The target is liver-like fatty acid-binding protein, isoform X1, from Dryophthorinae.

Target sequence (residues cited without a prefix): MGLEGKYEEVKSEGFEAFFKALSAGRPEGQQPRGPPKTPNKSLSISINGDQVTVDRGEEFKPTYTLNKEVDVQGLGGKPVKTKAALAGDQLTVESTDENGTFKRVYALAGSELTVTYSSSKSGVPQATRVFKKL

Starting antibody Fv (heavy H: and light L:, each numbered sequentially): VH: EVQLLESGGGLVRPGGSLRLSCAASEFTFSSYPMVWVRQAPGKGLEWVSAISGDGSSTYYADSVKSRFTISRDNSKNTLYLQMNSLRAEDTAVYYCAREDLDSGFALDLWGRGTLVTVSS VL: QSVLTQPPSVSAAPGQKVAVSCSGSSSDPDFFIVSWYQQLPGTAPKLLIYDNDYRASGIPDRFSGSKSGTSATLGITGLQTGDEADYYCGTPDFMSHSFVFGGGTRLTVL

Structure prediction before any mutation:
Amino acid sequence: MGLEGKYEEVKSEGFEAFFKALSAGRPEGQQPRGPPKTPNKSLSISINGDQVTVDRGEEFKPTYTLNKEVDVQGLGGKPVKTKAALAGDQLTVESTDENGTFKRVYALAGSELTVTYSSSKSGVPQATRVFKKL
Amino acid sequence: EVQLLESGGGLVRPGGSLRLSCAASEFTFSSYPMVWVRQAPGKGLEWVSAISGDGSSTYYADSVKSRFTISRDNSKNTLYLQMNSLRAEDTAVYYCAREDLDSGFALDLWGRGTLVTVSS
Amino acid sequence: QSVLTQPPSVSAAPGQKVAVSCSGSSSDPDFFIVSWYQQLPGTAPKLLIYDNDYRASGIPDRFSGSKSGTSATLGITGLQTGDEADYYCGTPDFMSHSFVFGGGTRLTVL
């Protein structure tokens, strides 16, 4: 599959503004500290039938069933309804609770995978991570 | 010296109401989201509620949703928590805290706390 | 689950070092941003470490933080009796617009 494979992050941007808008409603004008540093910049995607696994390492290895809404455990233990869809070289994962929808889009173009993070909350700018296919 | 000072705690019966206040000084209050955190006797910290700097967005823990209301008056540099339909499990020290979005969303300033006791 | 897990207690002798762990099982590493708080007996919590590994203003460099994936560690070297306290990790939960604390770790300096 085109999306299947291993990837290494080459850049990320927009996370500070994304997280600020999610938490406070509007970005503040203070100087940014940048995104959190992470030692593991790897990502792998595997696809088996209608099952898609996005392995970020460090024990975070979600598996989605395509076109089927499932409950996924959130950070605070509250389940979040999640639906994944694959269209060509694009995987879309949407998670929904009472506060809105959070969306991840994994889009492969050539050897470059762009992962876009967005929210249905008004005024929240997108964040991105860019990976190179290994 | 930047400070937060809570008041309004006390003894109240189940089903009763209390309003907590948190006075802020020595910083631009309206620039910061504010948070209420509680700690039951002998227990850990529990996030209760948050409000954006301009007051336009409010959020609540499921355990207090619909019973508690967070608000702020930026002209008075004061944060409030209106607590209705109080229960024994709401007994705790209540802290107000400042959230600093530029510091990884950490709670970088805390008040000294005010005790709420819910007892018949 | 996604609850932040800390050991209930740790101990070490004065002058020694100690590590306090914090695990956010099932957390997305991209969204796991950790801060650490010290609560001395009878006092309010105080920020020690923010944004995983930055020290708050006035905190001595014998306090350090680190993060690997969904695990975070508070390190304390040169232990002093005044370091006896409860230590909490915390992280925002961006989906629910909330903040989650670990259960706390009691440090005893023996």

None of these binders has been made or tested, so all structures and outcomes are computed predictions.

## Variant 1

H:L101M + H:F105N changes two hydrophobic CDR-H3 residues whose contacts are unknown, because the starting design cannot be placed reliably on the target. Is the prediction a gain, a loss or no change in binding?

Essentially no change, so the starting design remains the baseline. H:M101 lies against the target's S23 and R26, and H:N105 hydrogen-bonds to S23, but these contacts bring no clear benefit.

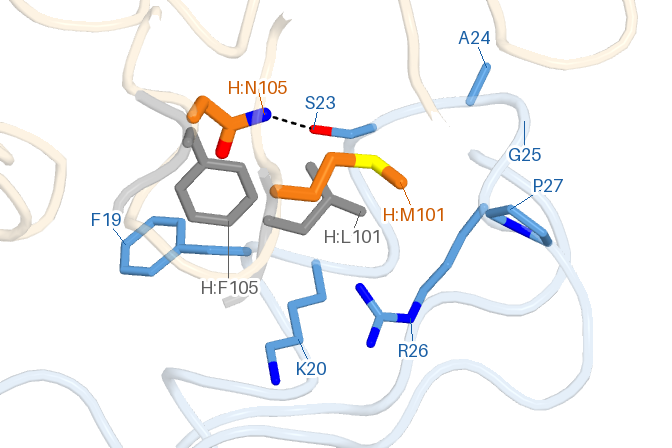
H:L101M + H:F105N near target S23 and R26, with old side chains gray, new ones orange and target residues blue. Throughout, dashed lines are the polar contacts of just the one model drawn; the text goes by what most predictions agree on, which may be fewer bonds.

## Variant 2

H:D102W replaces a CDR-H3 aspartate, also without known contacts, with a large aromatic residue. Is predicted binding increased, decreased or unchanged?

About unchanged, and the swap is dropped. The binder's position stays uncertain, so no contacts can explain the result.

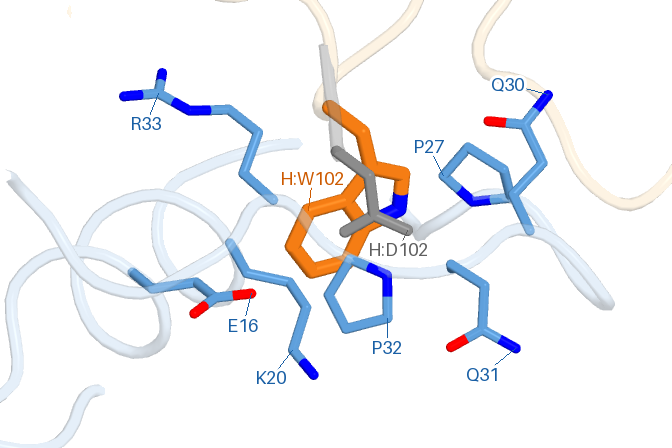
H:D102W with target E16, K20 and R33.

## Variant 3

H:Y32G removes a CDR-H1 tyrosine side chain that has no established target partner. Would this variant be expected to lose grip?

No, its predicted grip tightens, and it becomes the baseline. The binder now takes a definite position, although H:G32 makes no lasting contact. The benefit is probably indirect: glycine may relieve crowding or let the loop change shape.

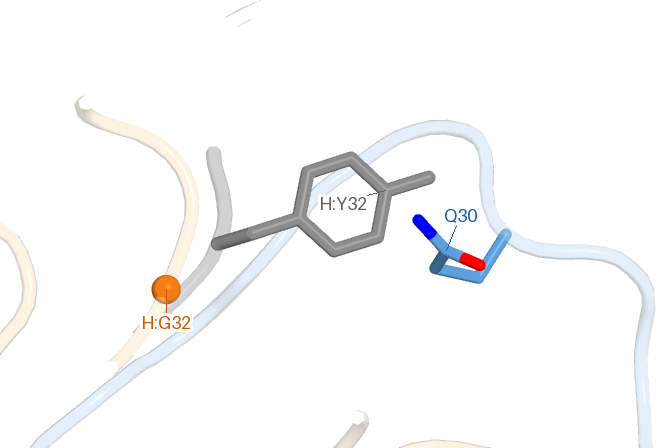
H:Y32G with target Q30.

## Variant 4

L:D28W + L:F94I alters two loops. In CDR-L1, L:D28 forms salt bridges with target R56 and R104 and touches F60, while L:F94 in CDR-L3 rests against F19 and L22. Gain, loss or no change?

A large predicted loss, so the baseline stands. The variant has no dependable placement. Losing the charge, adding tryptophan's bulk or removing the phenyl ring could each hurt, and the pair cannot separate them.

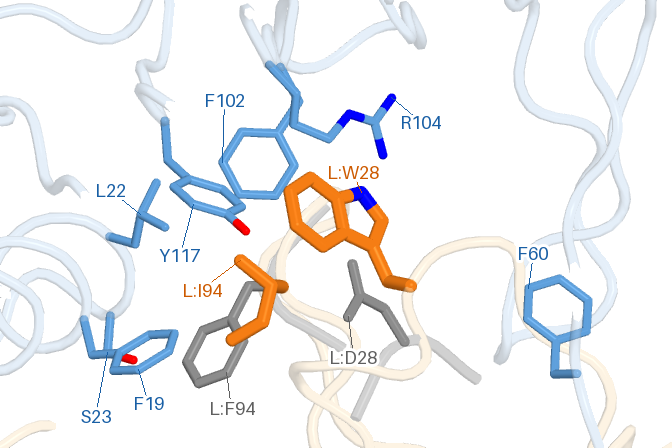
L:D28W + L:F94I with target F19, L22, F60 and R104.

## Variant 5

L:F31Y adds a hydroxyl to a CDR-L1 ring nestled among target F18, F19, F102 and Y117. Should its effect on binding be classed as an increase, a decrease or neither?

A predicted increase, and the swap is kept. L:Y31 still meets the three phenylalanines but leaves Y117. Neighboring L:D30 now lies against Y117 and gains a salt bridge to R104, and H:Y59 reaches A24, while L:S96 and L:H97 lose N99. The tyrosine may preserve the aromatic fit while seating its acidic neighbor better.

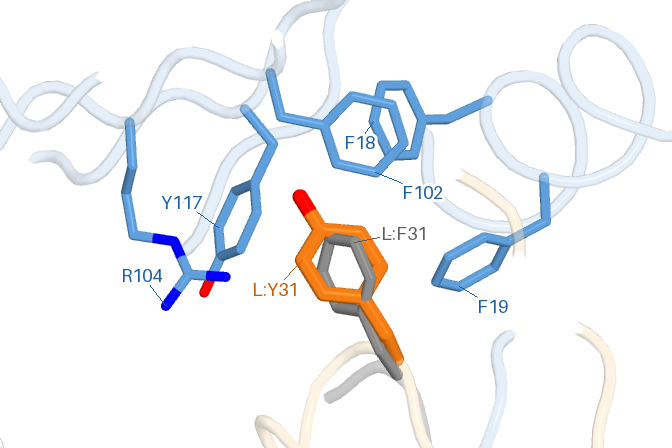
L:F31Y with target F18, F19, F102 and Y117.

## Variant 6

L:D28E lengthens by one carbon the acidic side chain that pairs with target R56 and R104 and touches F60. If made, would this variant lose grip?

Yes, its grip is predicted to loosen, and the aspartate stays. The binder no longer settles reliably on the target. Since the charge is the same, this position probably depends on aspartate's short reach or the loop shape it supports.

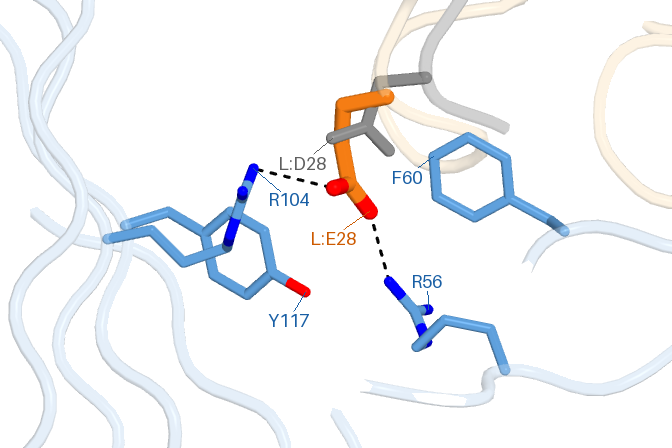
L:D28E with target R56, F60 and R104.

## Variant 7

L:Y50W + L:D93E enlarges a framework tyrosine that grazes target R33 and a CDR-L3 aspartate that lies against L75. Does binding gain, lose or stay level?

It loses in the prediction, and neither swap is kept. L:W50 has no stable partner, while L:E93 keeps the L75 contact and adds a hydrogen bond to its backbone. The binder shifts, bringing H:L101 to S23 and L:H97 to N99 but breaking a backbone hydrogen bond from L:G69 to E58. The shift may cost more than it gains, though neither swap can be singled out.

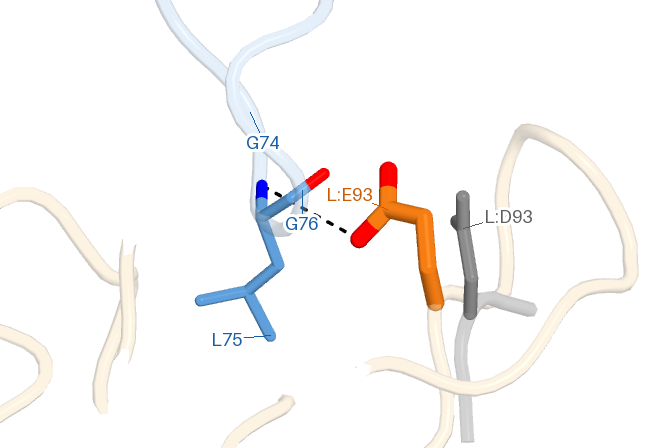
L:D93E with target G74, L75 and G76.

## Variant 8

H:Y59W + L:Y31V enlarges a CDR-H2 ring touching target A24 and puts a small branched residue in place of the ring among F18, F19 and F102. Is binding increased, decreased or unchanged?

Predicted binding is sharply decreased, and the baseline holds. No trustworthy arrangement of the complex emerges. Valine is plausibly too short to fill the aromatic cluster, but the tryptophan may also contribute.

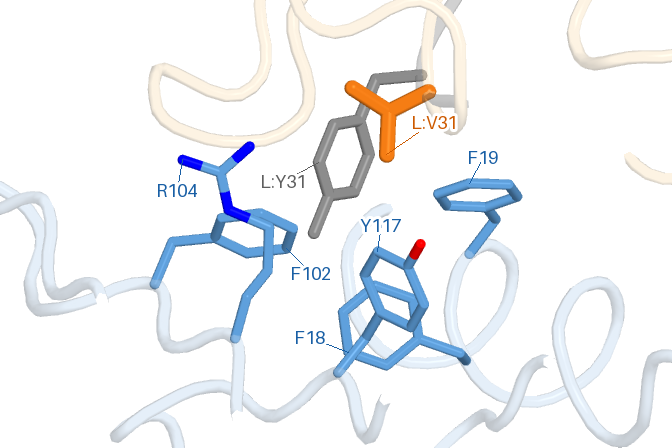
L:Y31V with target F18, F19 and F102.

## Variant 9

L:P29L exchanges a CDR-L1 proline resting on target F60 for a more flexible hydrophobic residue. Would the binder lose grip?

Yes, its modelled grip loosens, so the proline stays. The binder moves, and L:L29 meets F18, F19 and F102, the rings that L:Y31 contacts in the baseline. L:S26, L:S27 and L:D28 pick up contacts, but L:D30 loses its salt bridge to R104, L:D28 leaves F60 and H:Y59 leaves A24. Proline likely keeps the flanking aspartates aligned with their partners.

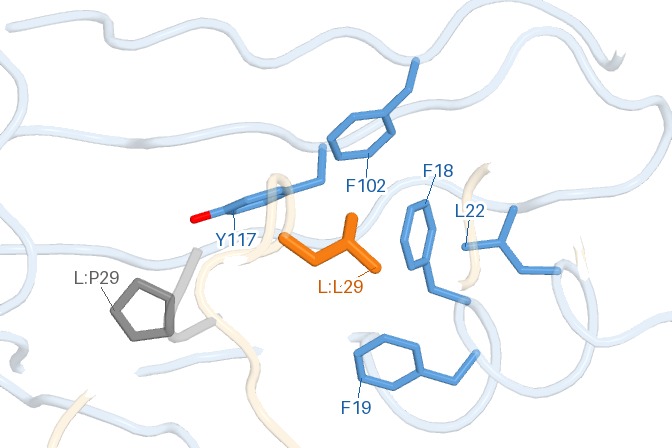
L:P29L with target F18, F19 and F102, with the old binder overlaid on the new pose.

## Variant 10

H:G53S + L:D30P changes a CDR-H2 glycine with no regular target partner and a CDR-L1 aspartate. That aspartate forms salt bridges with target R56, R104 and R129, and both touches and hydrogen-bonds to Y117. Gain, loss or no change?

A large computed loss, and both swaps are discarded. The binder's placement becomes uncertain. Proline cannot pair with arginines and constrains the backbone, making it the likelier cause, although it is not tried alone.

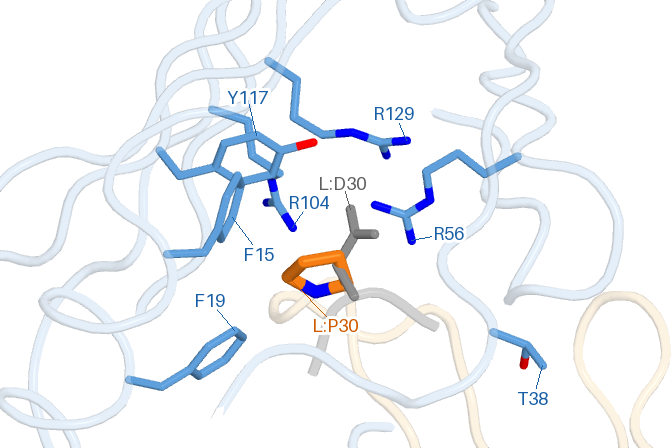
L:D30P with target R56, R104, Y117 and R129.

## Variant 11

H:D102Q neutralizes a CDR-H3 aspartate that forms a salt bridge with target K20 and a backbone hydrogen bond with R33, and sits near the like-charged E16. Does binding increase, decrease or remain unchanged?

Predicted binding is about unchanged, and the baseline keeps its aspartate. H:Q102 leans on R33, and H:L101 gains contact with P27. Relief from repulsion and the new packing may offset the lost polar bonds.

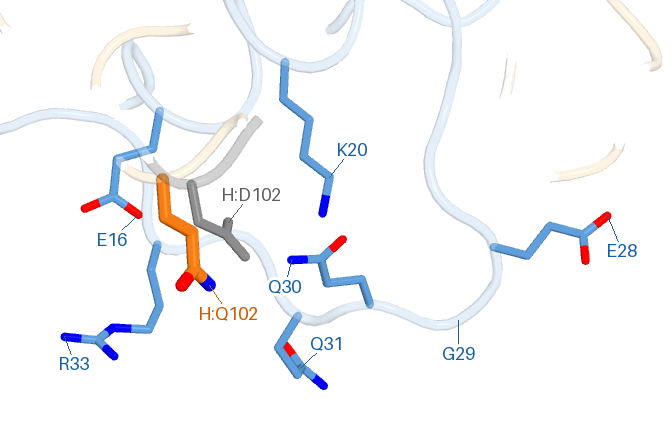
H:D102Q with target E16, K20 and R33.

## Variant 12

H:Y59D + L:F94H makes two aromatic positions more polar. H:Y59 touches target A24, and L:F94 sits against F19, L22 and F102. Would this variant lose grip?

Yes, its predicted grip loosens greatly, and the baseline is retained. The complex cannot be modelled with confidence. Histidine probably suits that greasy patch poorly, as isoleucine may in variant 4, but both come with a second swap that could be responsible.

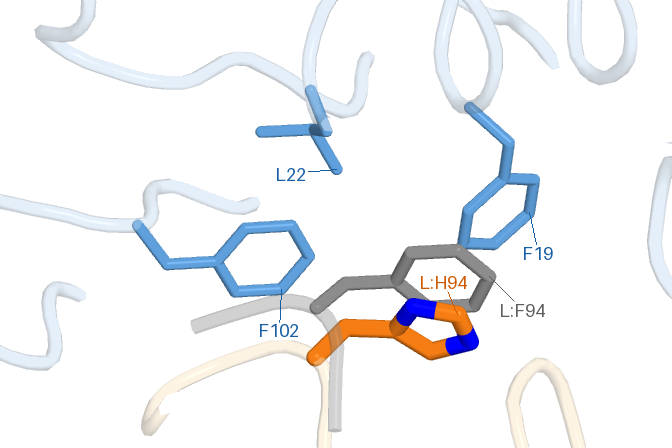
L:F94H with target F19, L22 and F102.

## Variant 13

L:S27M + L:S96R gives long side chains to two serine positions. L:S27 in CDR-L1 only brushes target F60 and L75, and L:S96 in CDR-L3 just reaches N99. Gain, loss or no change?

A predicted gain, and both swaps join the baseline. L:M27 lies against G76. L:R96 hydrogen-bonds to the backbone of L75 and P79 and runs alongside K78 despite their like charges. Among other changes, L:S26 gains a backbone hydrogen bond with G74, L:V3 moves from L75 to G77, and L:D93 loses L75. The longer side chains seem to engage this glycine-rich stretch better, though their separate shares are unknown.

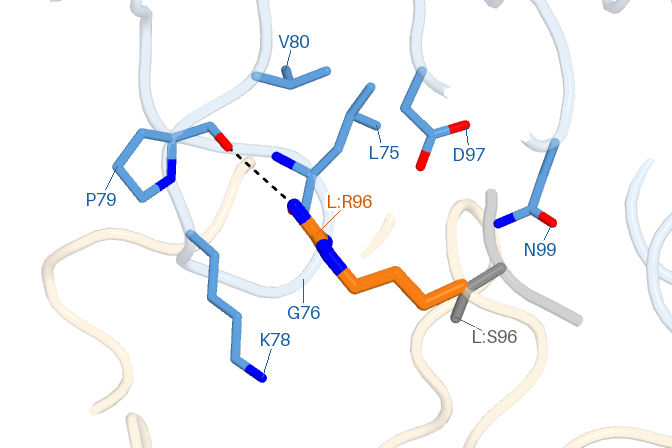
L:S96R with target L75, K78 and P79.

## Variant 14

H:D54Y + H:G104Y puts tyrosines at CDR-H2 and CDR-H3 positions that make no persistent contact with the target. Is binding increased, decreased or unchanged?

It is greatly decreased in the prediction, and neither swap is kept. The binder has no reliable position, and lost contacts at these sites cannot explain that. The rings may crowd the loops, or CDR-H3 may need glycine's flexibility.

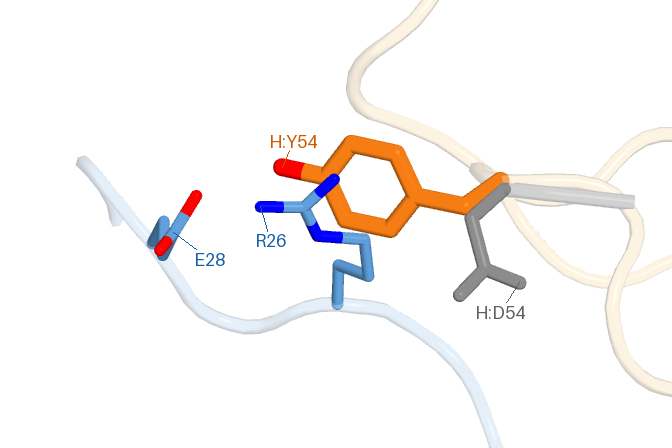
H:D54Y with target R26 and E28, with the variant overlaid on the earlier design's pose.

## Variant 15

H:L101G + H:F105H removes a CDR-H3 side chain touching target G25 and puts a smaller, polar ring in place of one against F19, K20 and S23. Would the variant lose grip?

No, its grip is expected to tighten, and it becomes the baseline. H:G101 only skims S23 and R26, while H:H105 keeps the S23 contact and hydrogen-bonds to the backbone of F19. That bond or a freer loop may help. Variant 1 also puts a hydrogen-bonding residue at H:105, without benefit, so the ring, the accompanying glycine or the different baseline may matter.

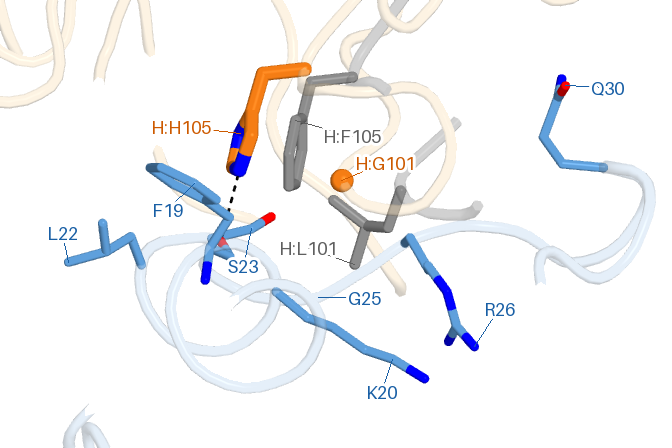
H:L101G + H:F105H with target F19, S23 and R26.

## What the predictions favor

Variant 15 is the best design overall, predicted to bind far better than the start and with a confidently modelled interface. It carries H:Y32G + H:L101G + H:F105H + L:S27M + L:F31Y + L:S96R.

Its sequence: VH: EVQLLESGGGLVRPGGSLRLSCAASEFTFSSGPMVWVRQAPGKGLEWVSAISGDGSSTYYADSVKSRFTISRDNSKNTLYLQMNSLRAEDTAVYYCAREDGDSGHALDLWGRGTLVTVSS VL: QSVLTQPPSVSAAPGQKVAVSCSGSSMDPDYFIVSWYQQLPGTAPKLLIYDNDYRASGIPDRFSGSKSGTSATLGITGLQTGDEADYYCGTPDFMRHSFVFGGGTRLTVL

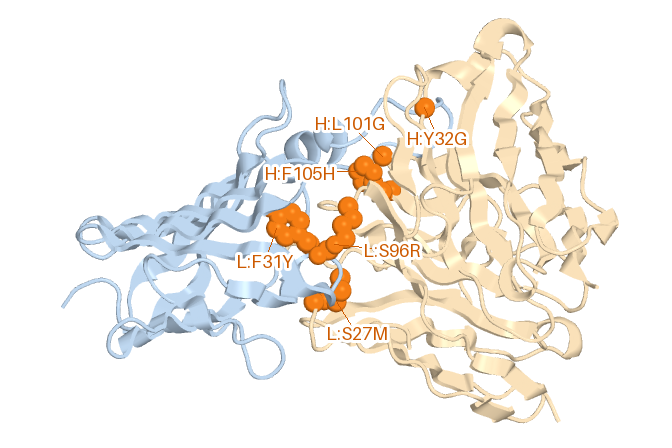
The whole final complex, with the target pale blue, the binder pale orange and side chains that differ from the start as orange spheres.

The predictions favor an interface carried mainly by the light chain. Short acidic side chains face the target's arginines: L:D30 pairs with R56, R104 and R129, and L:D28 with R104. Between them, L:P29 rests on R56 and F60 and probably sets the loop's shape.

The target's hydrophobic patch appears to want aromatic rings, with L:Y31 against F18, F19, L75 and F102, and L:F94 against F19, L22 and F102. L:M95 extends the packing to V80. Along the target's G74 to P79 stretch, the models favor the long side chains of L:M27 and L:R96 as a pair, with hydrogen bonds to the target's backbone.

On the heavy chain, they favor glycine at H:32, and glycine at H:101 together with histidine at H:105. H:102 tolerates glutamine despite losing its salt bridge.

The predictions argue against lengthening L:D28 or replacing L:P29 with leucine. Less certainly, because the swaps come in pairs, they also argue against removing the charge of L:D30, giving up the large hydrophobic rings at L:31 and L:94, enlarging L:Y50 and L:D93 together, and adding bulk at H:54 and H:104.